# Designing a minibinder against a bacterial Smr/MutS family protein

The target is a bacterial Smr/MutS family protein, or possibly one domain of it.

Target sequence: MSKGHLQIDARIDLHGRRVADAHQAVHDFLKRAHGEGACVVLIVTGKGGARPGTGSAFSDGEIGILRRQAPLWLADPRLRHVVAAFGEASPTHGGAGALYVRLRRR

Starting binder sequence: SIKFEILNVVAKYLSGDLSEEEAVEEVMRLVRKQGKLREYREELERMIKEYGKEADVPRVARALKVMRAMLKRILEEEAQ

Modelled complex:
């Protein structure tokens, strides 16, 4: 039974969060995961429009913003020692609605 | 994906790991290595539309436009 080639050490789901709350949550999550020695983590932003009514109207508009902005949040200078690289998640881990993030070694 | 290759370089620029010039050169290195100049140009155009209207990320829009200009120059030089 194949599970894919990448082991995800931790994940955070941002759907349903306001953009500012999601930004802070991502920052805190990455610092925490890095301190715990995680190598690869998953950030789920949501796909936007995946299902009608999966969130509020604010949630749908903010999902589009979360997907676009989350990669840029990883560029925070305070995360320079934390984030090594990031990429699009496989379809089984959320595809365009999620990001893999490779963390630097502690 | 080409988009995420570019975004990783842009992230290093925004974080201070790379200057704008270094980020542009890194993207050009990727372009030359892959040999897909037109595909990178098309992706840069899409990203400029996606990020170029955002007042909150003007440094990203600028970097993408400089990369586009450099790629155009490389294409012109290779045609000679």
């Amino acid at each position: 039974m194949s599970k894919g080639h990448l082991q995800i050490d931790a994940r955070i789901d941002l759907h349903g969060r306001r953009v500012a709350d999601a930004h802070q949550a991502v920052h805190d999550f990455l610092k925490r995961a890095h301190g715990e020695g995680a190598c690869v983590v998953l950030i789920v932003t949501g796909k936007g429009g995946a299902r009608p009514g999966t969130g509020s109207a604010f949630s749908d508009g903010e999902i589009g913003i979360l997907r676009r902005q989350a990669p840029l949040w990883l560029a925070d200078p305070r995360l320079r020692h934390v984030v090594a690289a990031f990429g699009e998640a496989s379809p089984t881990h959320g595809g365009a609605g999620a990001l893999y993030v490779r963390l630097r070694r502690r | 994906s080409i988009k995420f290759e570019i975004l990783n370089v842009v992230a290093k620029y925004l974080s201070g790991d790379l200057s704008e010039e270094e980020a542009v050169e890194e993207v050009m290195r990727l372009v030359r290595k892959q040999g897909k100049l037109r595909e990178y140009r098309e992706e840069l155009e899409r990203m400029i539309k996606e990020y170029g209207k955002e007042a909150d990320v003007p440094r990203v829009a600028r970097a993408l436009k400089v990369m586009r200009a450099m790629l155009k120059r490389i294409l012109e030089e290779e045609a000679q």

All the structures here are computed, and every gain, loss or tie in affinity is a prediction rather than a measurement.

1. The first variant puts arginine in place of the binder's Tyr51, in helix 3. Predicted affinity is lower. The tyrosine packs against the target's Arg68 and Leu72 and hydrogen-bonds to the backbone of Arg68, whereas the arginine finds no lasting partner. The binder shifts, gaining some contacts around target Pro71 and Leu72 but losing others with Gln69, Ala75 and Phe86. A flexible, positive side chain seems a poor substitute for an aromatic ring beside a target arginine. The starting design stays.

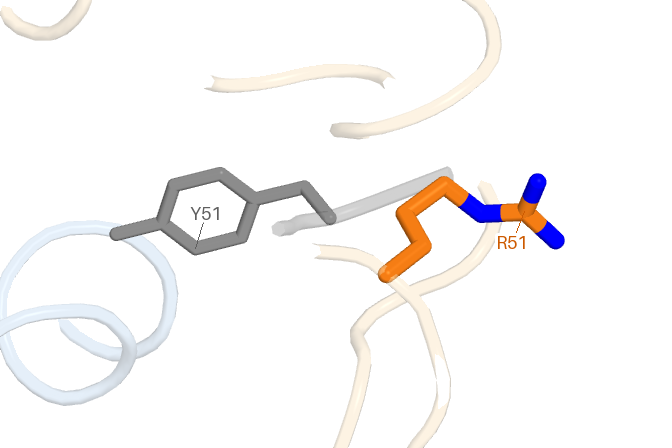
Arginine in place of Tyr51, with the old binder laid onto the new pose; old side chains are gray, new ones orange and target residues blue, though none is near enough to draw here. Here and below, any dashes link polar atoms that lie close in one sampled model; the text goes by what most predictions agree on, which may be fewer bonds.

2. Three replacements come together at the start of the binder: tyrosine in place of Ser1, phenylalanine in place of Leu7 and valine in place of Asn8. Predicted affinity is far lower, and the complex cannot be modelled reliably. Ser1 only grazes the target's Glu88, but Leu7 rests on target Pro71 and Phe86, and Asn8 hydrogen-bonds to the Phe86 backbone. Valine's side chain cannot make that bond, and phenylalanine may crowd its neighbours, but neither can be singled out.

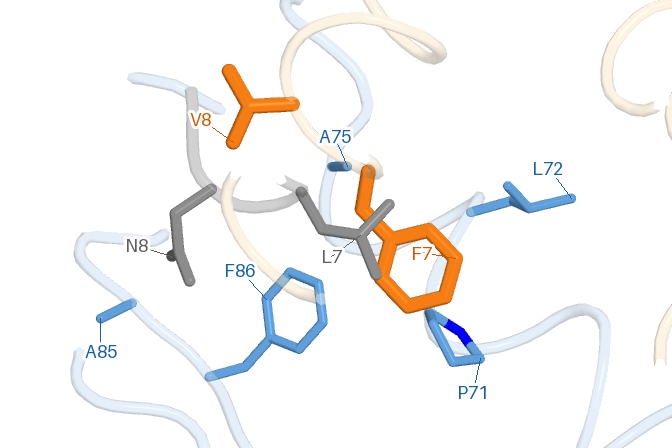
Phenylalanine in place of Leu7 and valine in place of Asn8, with target Pro71, Leu72, Ala75, Ala85 and Phe86.

3. With lysine in place of Arg38, in the binder's helix 3, predicted affinity is about the same. Neither side chain keeps up a contact with the target, and the positive charge is preserved. The replacement is not carried forward.

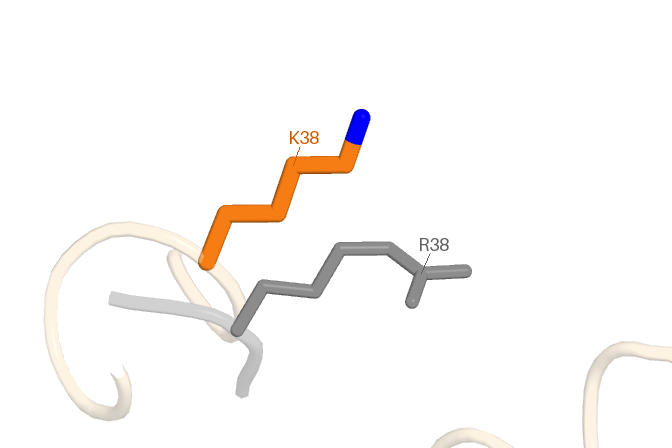
Lysine in place of Arg38, with no target residue close enough to draw.

4. Next is isoleucine in place of the binder's Phe4, in helix 1. The result is a far lower predicted affinity. Phenylalanine lies across the target's strands at Phe86, Gly87, Glu88 and Leu99, while isoleucine reaches only Gly87. The binder's Asp56 also loses its hydrogen bond to target Gln69. Both side chains are hydrophobic, so shape probably matters: a broad, flat ring covers a surface that a shorter, branched chain cannot.

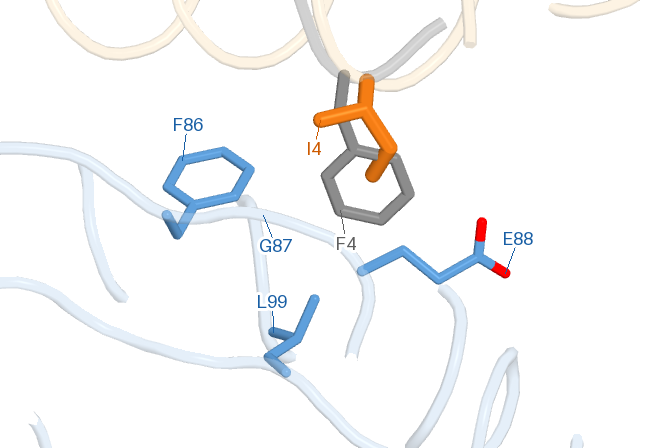
Isoleucine in place of Phe4, with target Phe86, Gly87, Glu88 and Leu99.

5. This variant has glutamate in place of Ala11, alanine in place of Ser15 and lysine in place of Glu54. Its predicted affinity is far lower, with no dependable binding position. In the starting binder, Ala11 sits against the target's Ala75 and Phe86, Ser15 touches Ala75, and Glu54 forms a salt bridge with target Arg68. Pushing a charge into a nonpolar contact could be costly, as could turning that salt bridge into a repulsion.

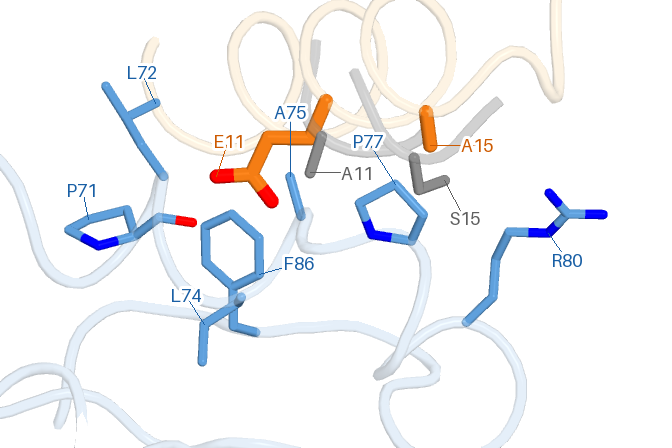
Glutamate in place of Ala11 and alanine in place of Ser15, laid onto the earlier pose, with target residues including Ala75, Arg80 and Phe86.

6. The binder now takes tyrosine in place of Ala11, glutamate in place of Ser15 and alanine in place of Val60. Predicted affinity is far lower, and the placement on the target is uncertain. Tyrosine may be too large for the spot alanine fills beside target Ala75 and Phe86. Shortening Val60, in helix 4, may also remove its packing against target Leu72. The three effects cannot be separated, and the starting design remains the best so far.

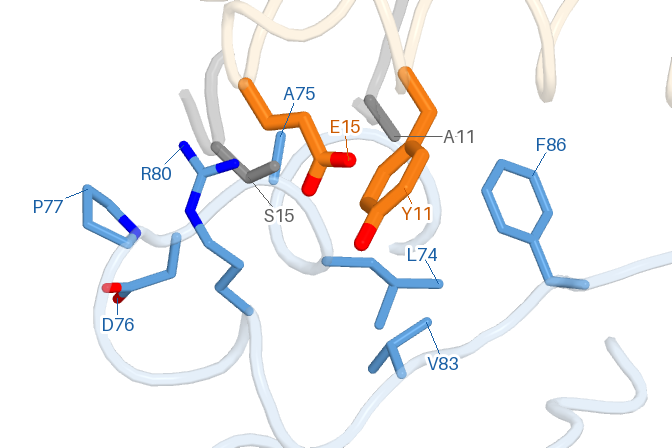
Tyrosine in place of Ala11 and glutamate in place of Ser15, with target residues including Ala75, Pro77, Arg80 and Phe86.

7. Asparagine in place of the binder's Leu7 gives a higher predicted affinity. The asparagine keeps leucine's contact with target Phe86 but lets go of Pro71. Elsewhere, binder Leu14 and Arg59 settle against target Leu72, while Val60 leaves it. Binder Glu50 stops packing against target Arg68, Asp56 loses its bond to Gln69, and Lys53 comes near the like-charged Arg68. These mixed changes offer no clear explanation for the gain. This variant becomes the best design so far.

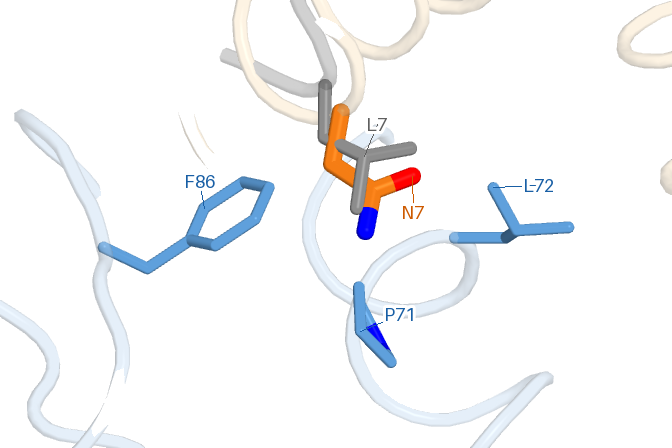
Asparagine in place of Leu7, with target Pro71, Leu72 and Phe86.

8. Leucine returns in place of Asn7, along with phenylalanine in place of Tyr40 and glycine in place of Asp56. Predicted affinity comes out far lower, and no trustworthy complex emerges. Of these binder positions, only 7 holds a contact in the best design so far, with target Phe86. The starting design accommodates leucine there, so the other replacements may disturb the binder's own structure, perhaps by loosening the loop at position 56. The contacts do not settle it.

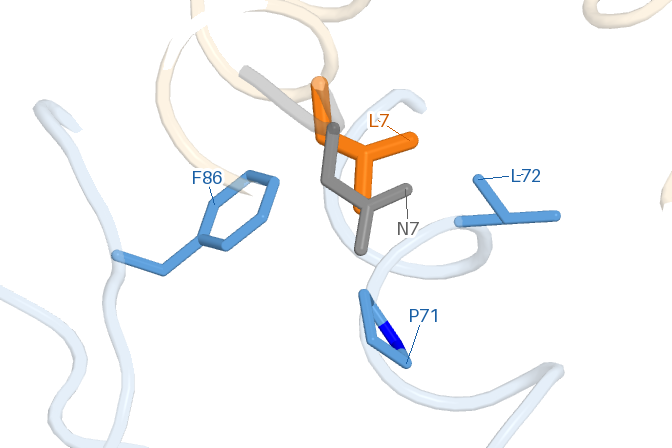
Leucine in place of Asn7, with target Pro71, Leu72 and Phe86.

9. Glutamate in place of the binder's Leu75, in helix 4, leaves predicted affinity essentially unchanged. Neither residue engages the target, which may be why so large a change in chemistry is tolerated. The Asn7 design stays.

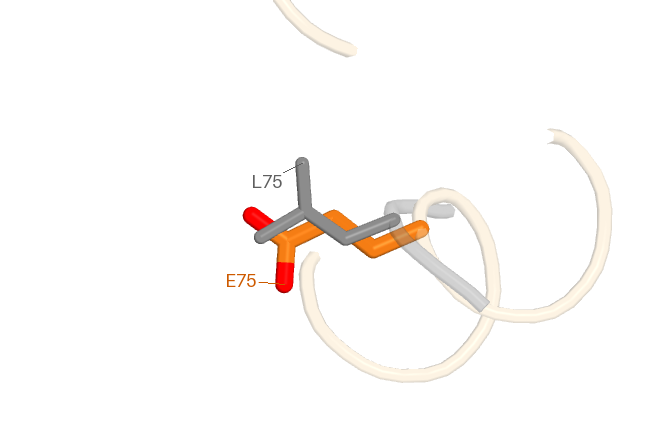
Glutamate in place of Leu75, with no target residue within drawing range.

10. When the binder has lysine in place of Asn8, predicted affinity is lower. Lysine still leans on the target's Phe86, but the hydrogen bond to that residue's backbone is gone, and binder Ala11 loses touch with target Ala75. Asparagine's short amide appears well placed to pair with the strand's backbone, something packing alone does not make up for.

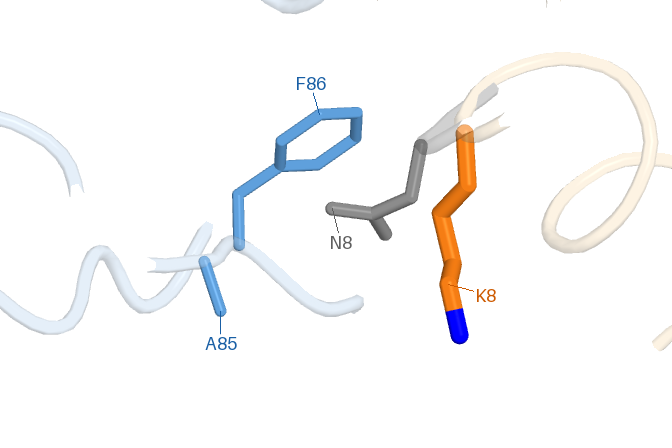
Lysine in place of Asn8, with target Ala85 and Phe86.

11. This variant combines methionine in place of Leu14, isoleucine in place of Tyr51 and leucine in place of Val57. Predicted affinity is far lower, and the binder's position is unresolved. Its Leu14 had packed on target Leu72 and Ala75, while Val57 only brushed Gln69. Isoleucine lacks the ring and hydroxyl that Tyr51 brings to target Arg68 and Leu72. That loss is a plausible cause, though it is not isolated here.

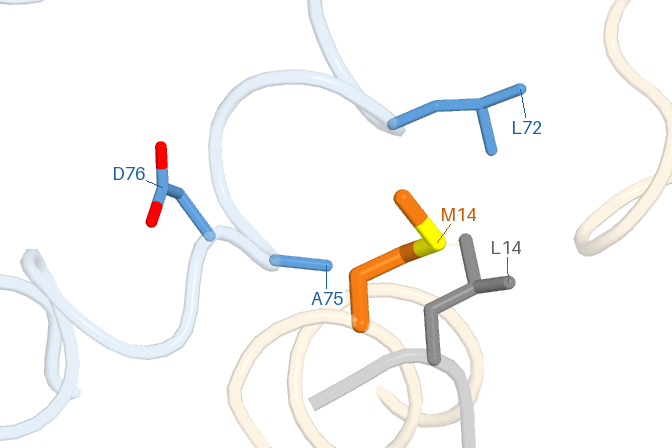
Methionine in place of Leu14, laid onto the earlier pose, with target Leu72, Ala75 and Asp76.

12. Here the binder carries tyrosine in place of Phe4, valine in place of Tyr51 and tyrosine in place of Arg59. The variant has far lower predicted affinity and no reliable fit to the target. It alters the ring lying on the target's strands, removes the ring beside target Arg68, and changes a residue packed against target Leu72 and Trp73. With so much disturbed, it cannot show whether position 4 would accept an extra hydroxyl.

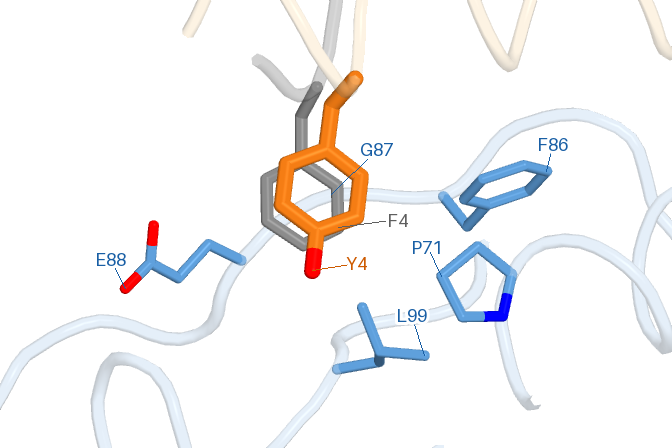
Tyrosine in place of Phe4, with target Pro71, Phe86, Gly87, Glu88 and Leu99.

13. Predicted affinity with methionine in place of the binder's Glu43 is much the same. This helix 3 position has no regular contact with the target in either form, so its charge seems to matter little. The replacement is left behind.

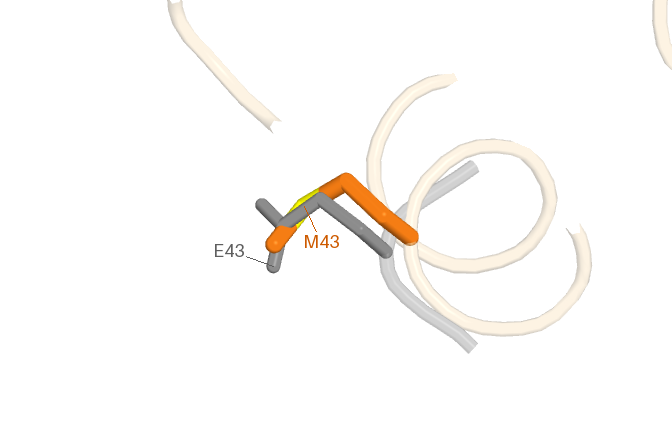
Methionine in place of Glu43, with no target residue nearby to draw.

14. The next variant has tryptophan in place of Glu50, proline in place of Lys53 and isoleucine in place of Arg59. Predicted affinity is far lower, without a credible binding arrangement. Tryptophan cannot keep the salt bridge between binder Glu50 and target Arg68. Proline removes a positive charge near that arginine but may disrupt helix 3, and isoleucine may not reach target Leu72 and Trp73 as Arg59 does. Any of these could contribute.

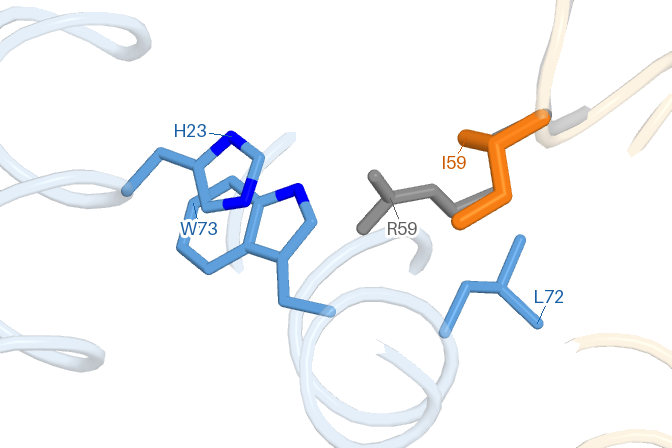
Isoleucine in place of Arg59, with target His23, Leu72 and Trp73.

15. The binder receives leucine in place of Asn7, phenylalanine in place of Tyr13 and glutamate in place of Leu75. Predicted affinity is far higher. Leu7 regains the target's Pro71 alongside Phe86, a natural match for a nonpolar side chain, while positions 13 and 75 make no sustained target contact. Yet leucine did less well than asparagine in the starting design, Glu75 alone was neutral, and Phe13 has not been tried alone. The gain belongs to the combination, and the contacts do not account for its size. All three are carried forward in the new best design so far.

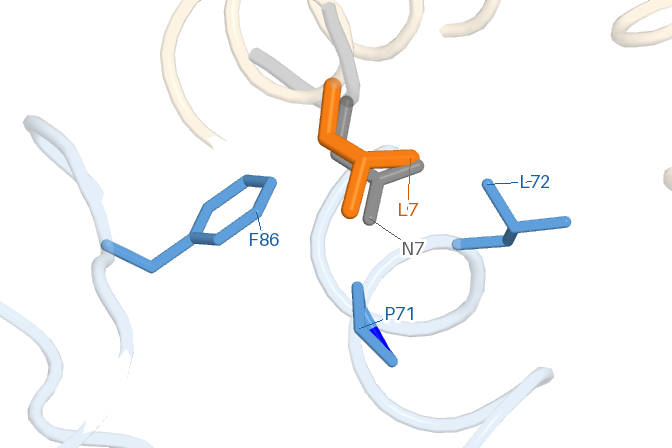
Leucine in place of Asn7, beside target Pro71, Leu72 and Phe86.

16. With glutamine in place of Asn8, arginine in place of Ser15 and proline in place of Val57, predicted affinity is lower. The binder's Gln8 preserves the hydrogen bond to target Phe86, and Pro57 skims Gln69 as valine did. Arg15 keeps serine's contacts with target Ala75 and Arg80 but brings a positive charge near target Arg104. Binder Glu54 also loses its salt bridge to target Arg68, although Glu50 gains a backbone hydrogen bond there. Poorer charge pairing may explain the drop, and none of these replacements is kept.

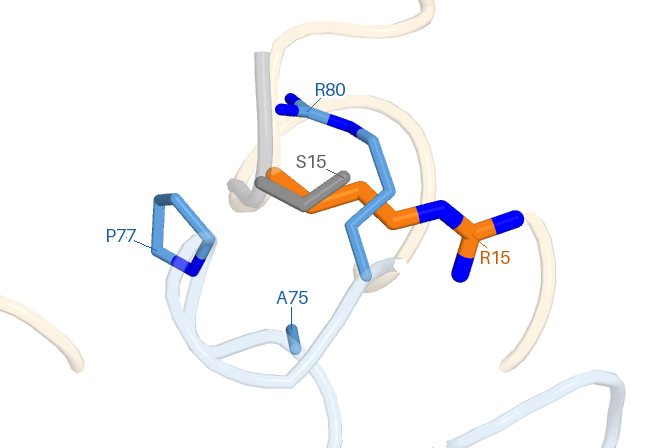
Arginine in place of Ser15, with target Ala75, Pro77 and Arg80.

The best design overall is variant 15, with a confidently modelled interface and far higher predicted affinity than the start. Because position 7 returns to leucine, it differs from the starting binder only by phenylalanine in place of Tyr13 and glutamate in place of Leu75.

Final binder sequence: SIKFEILNVVAKFLSGDLSEEEAVEEVMRLVRKQGKLREYREELERMIKEYGKEADVPRVARALKVMRAMLKRIEEEEAQ

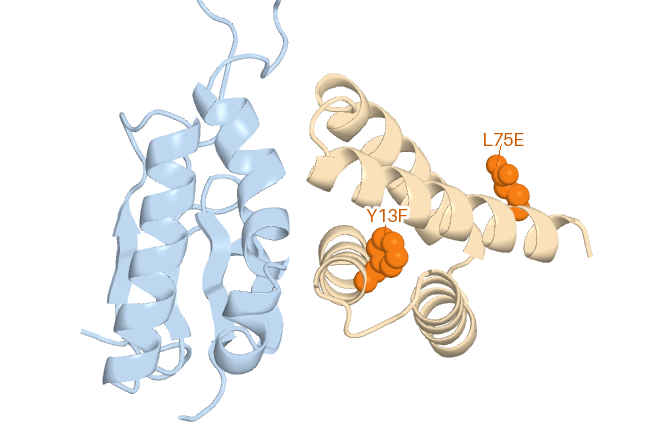
The final complex, with the target pale blue, the binder pale orange and side chains that differ from the start as orange spheres.

The predictions favor a binder whose first helix lies along the target's Phe86. The clearest preferences are for a flat aromatic ring at binder position 4, covering target Phe86 through Glu88 and Leu99, and an amide at position 8 that hydrogen-bonds to the Phe86 backbone. On helix 3, they favor Tyr51, which both packs and hydrogen-bonds at target Arg68. Position 7 accepts leucine or asparagine, with the better choice apparently depending on the rest of the binder.

More tentatively, the predictions favor small residues at binder positions 11 and 15, nonpolar packing from Leu14 against target Leu72 and Ala75, and acidic partners for the target's arginines: Glu54 for Arg68 and Asp17 for Arg80. They argue against trading the key rings for branched or charged side chains, giving up the hydrogen bond at position 8, or adding positive charge near those arginines. Single replacements away from the interface are neutral here, but such positions may still matter in combination.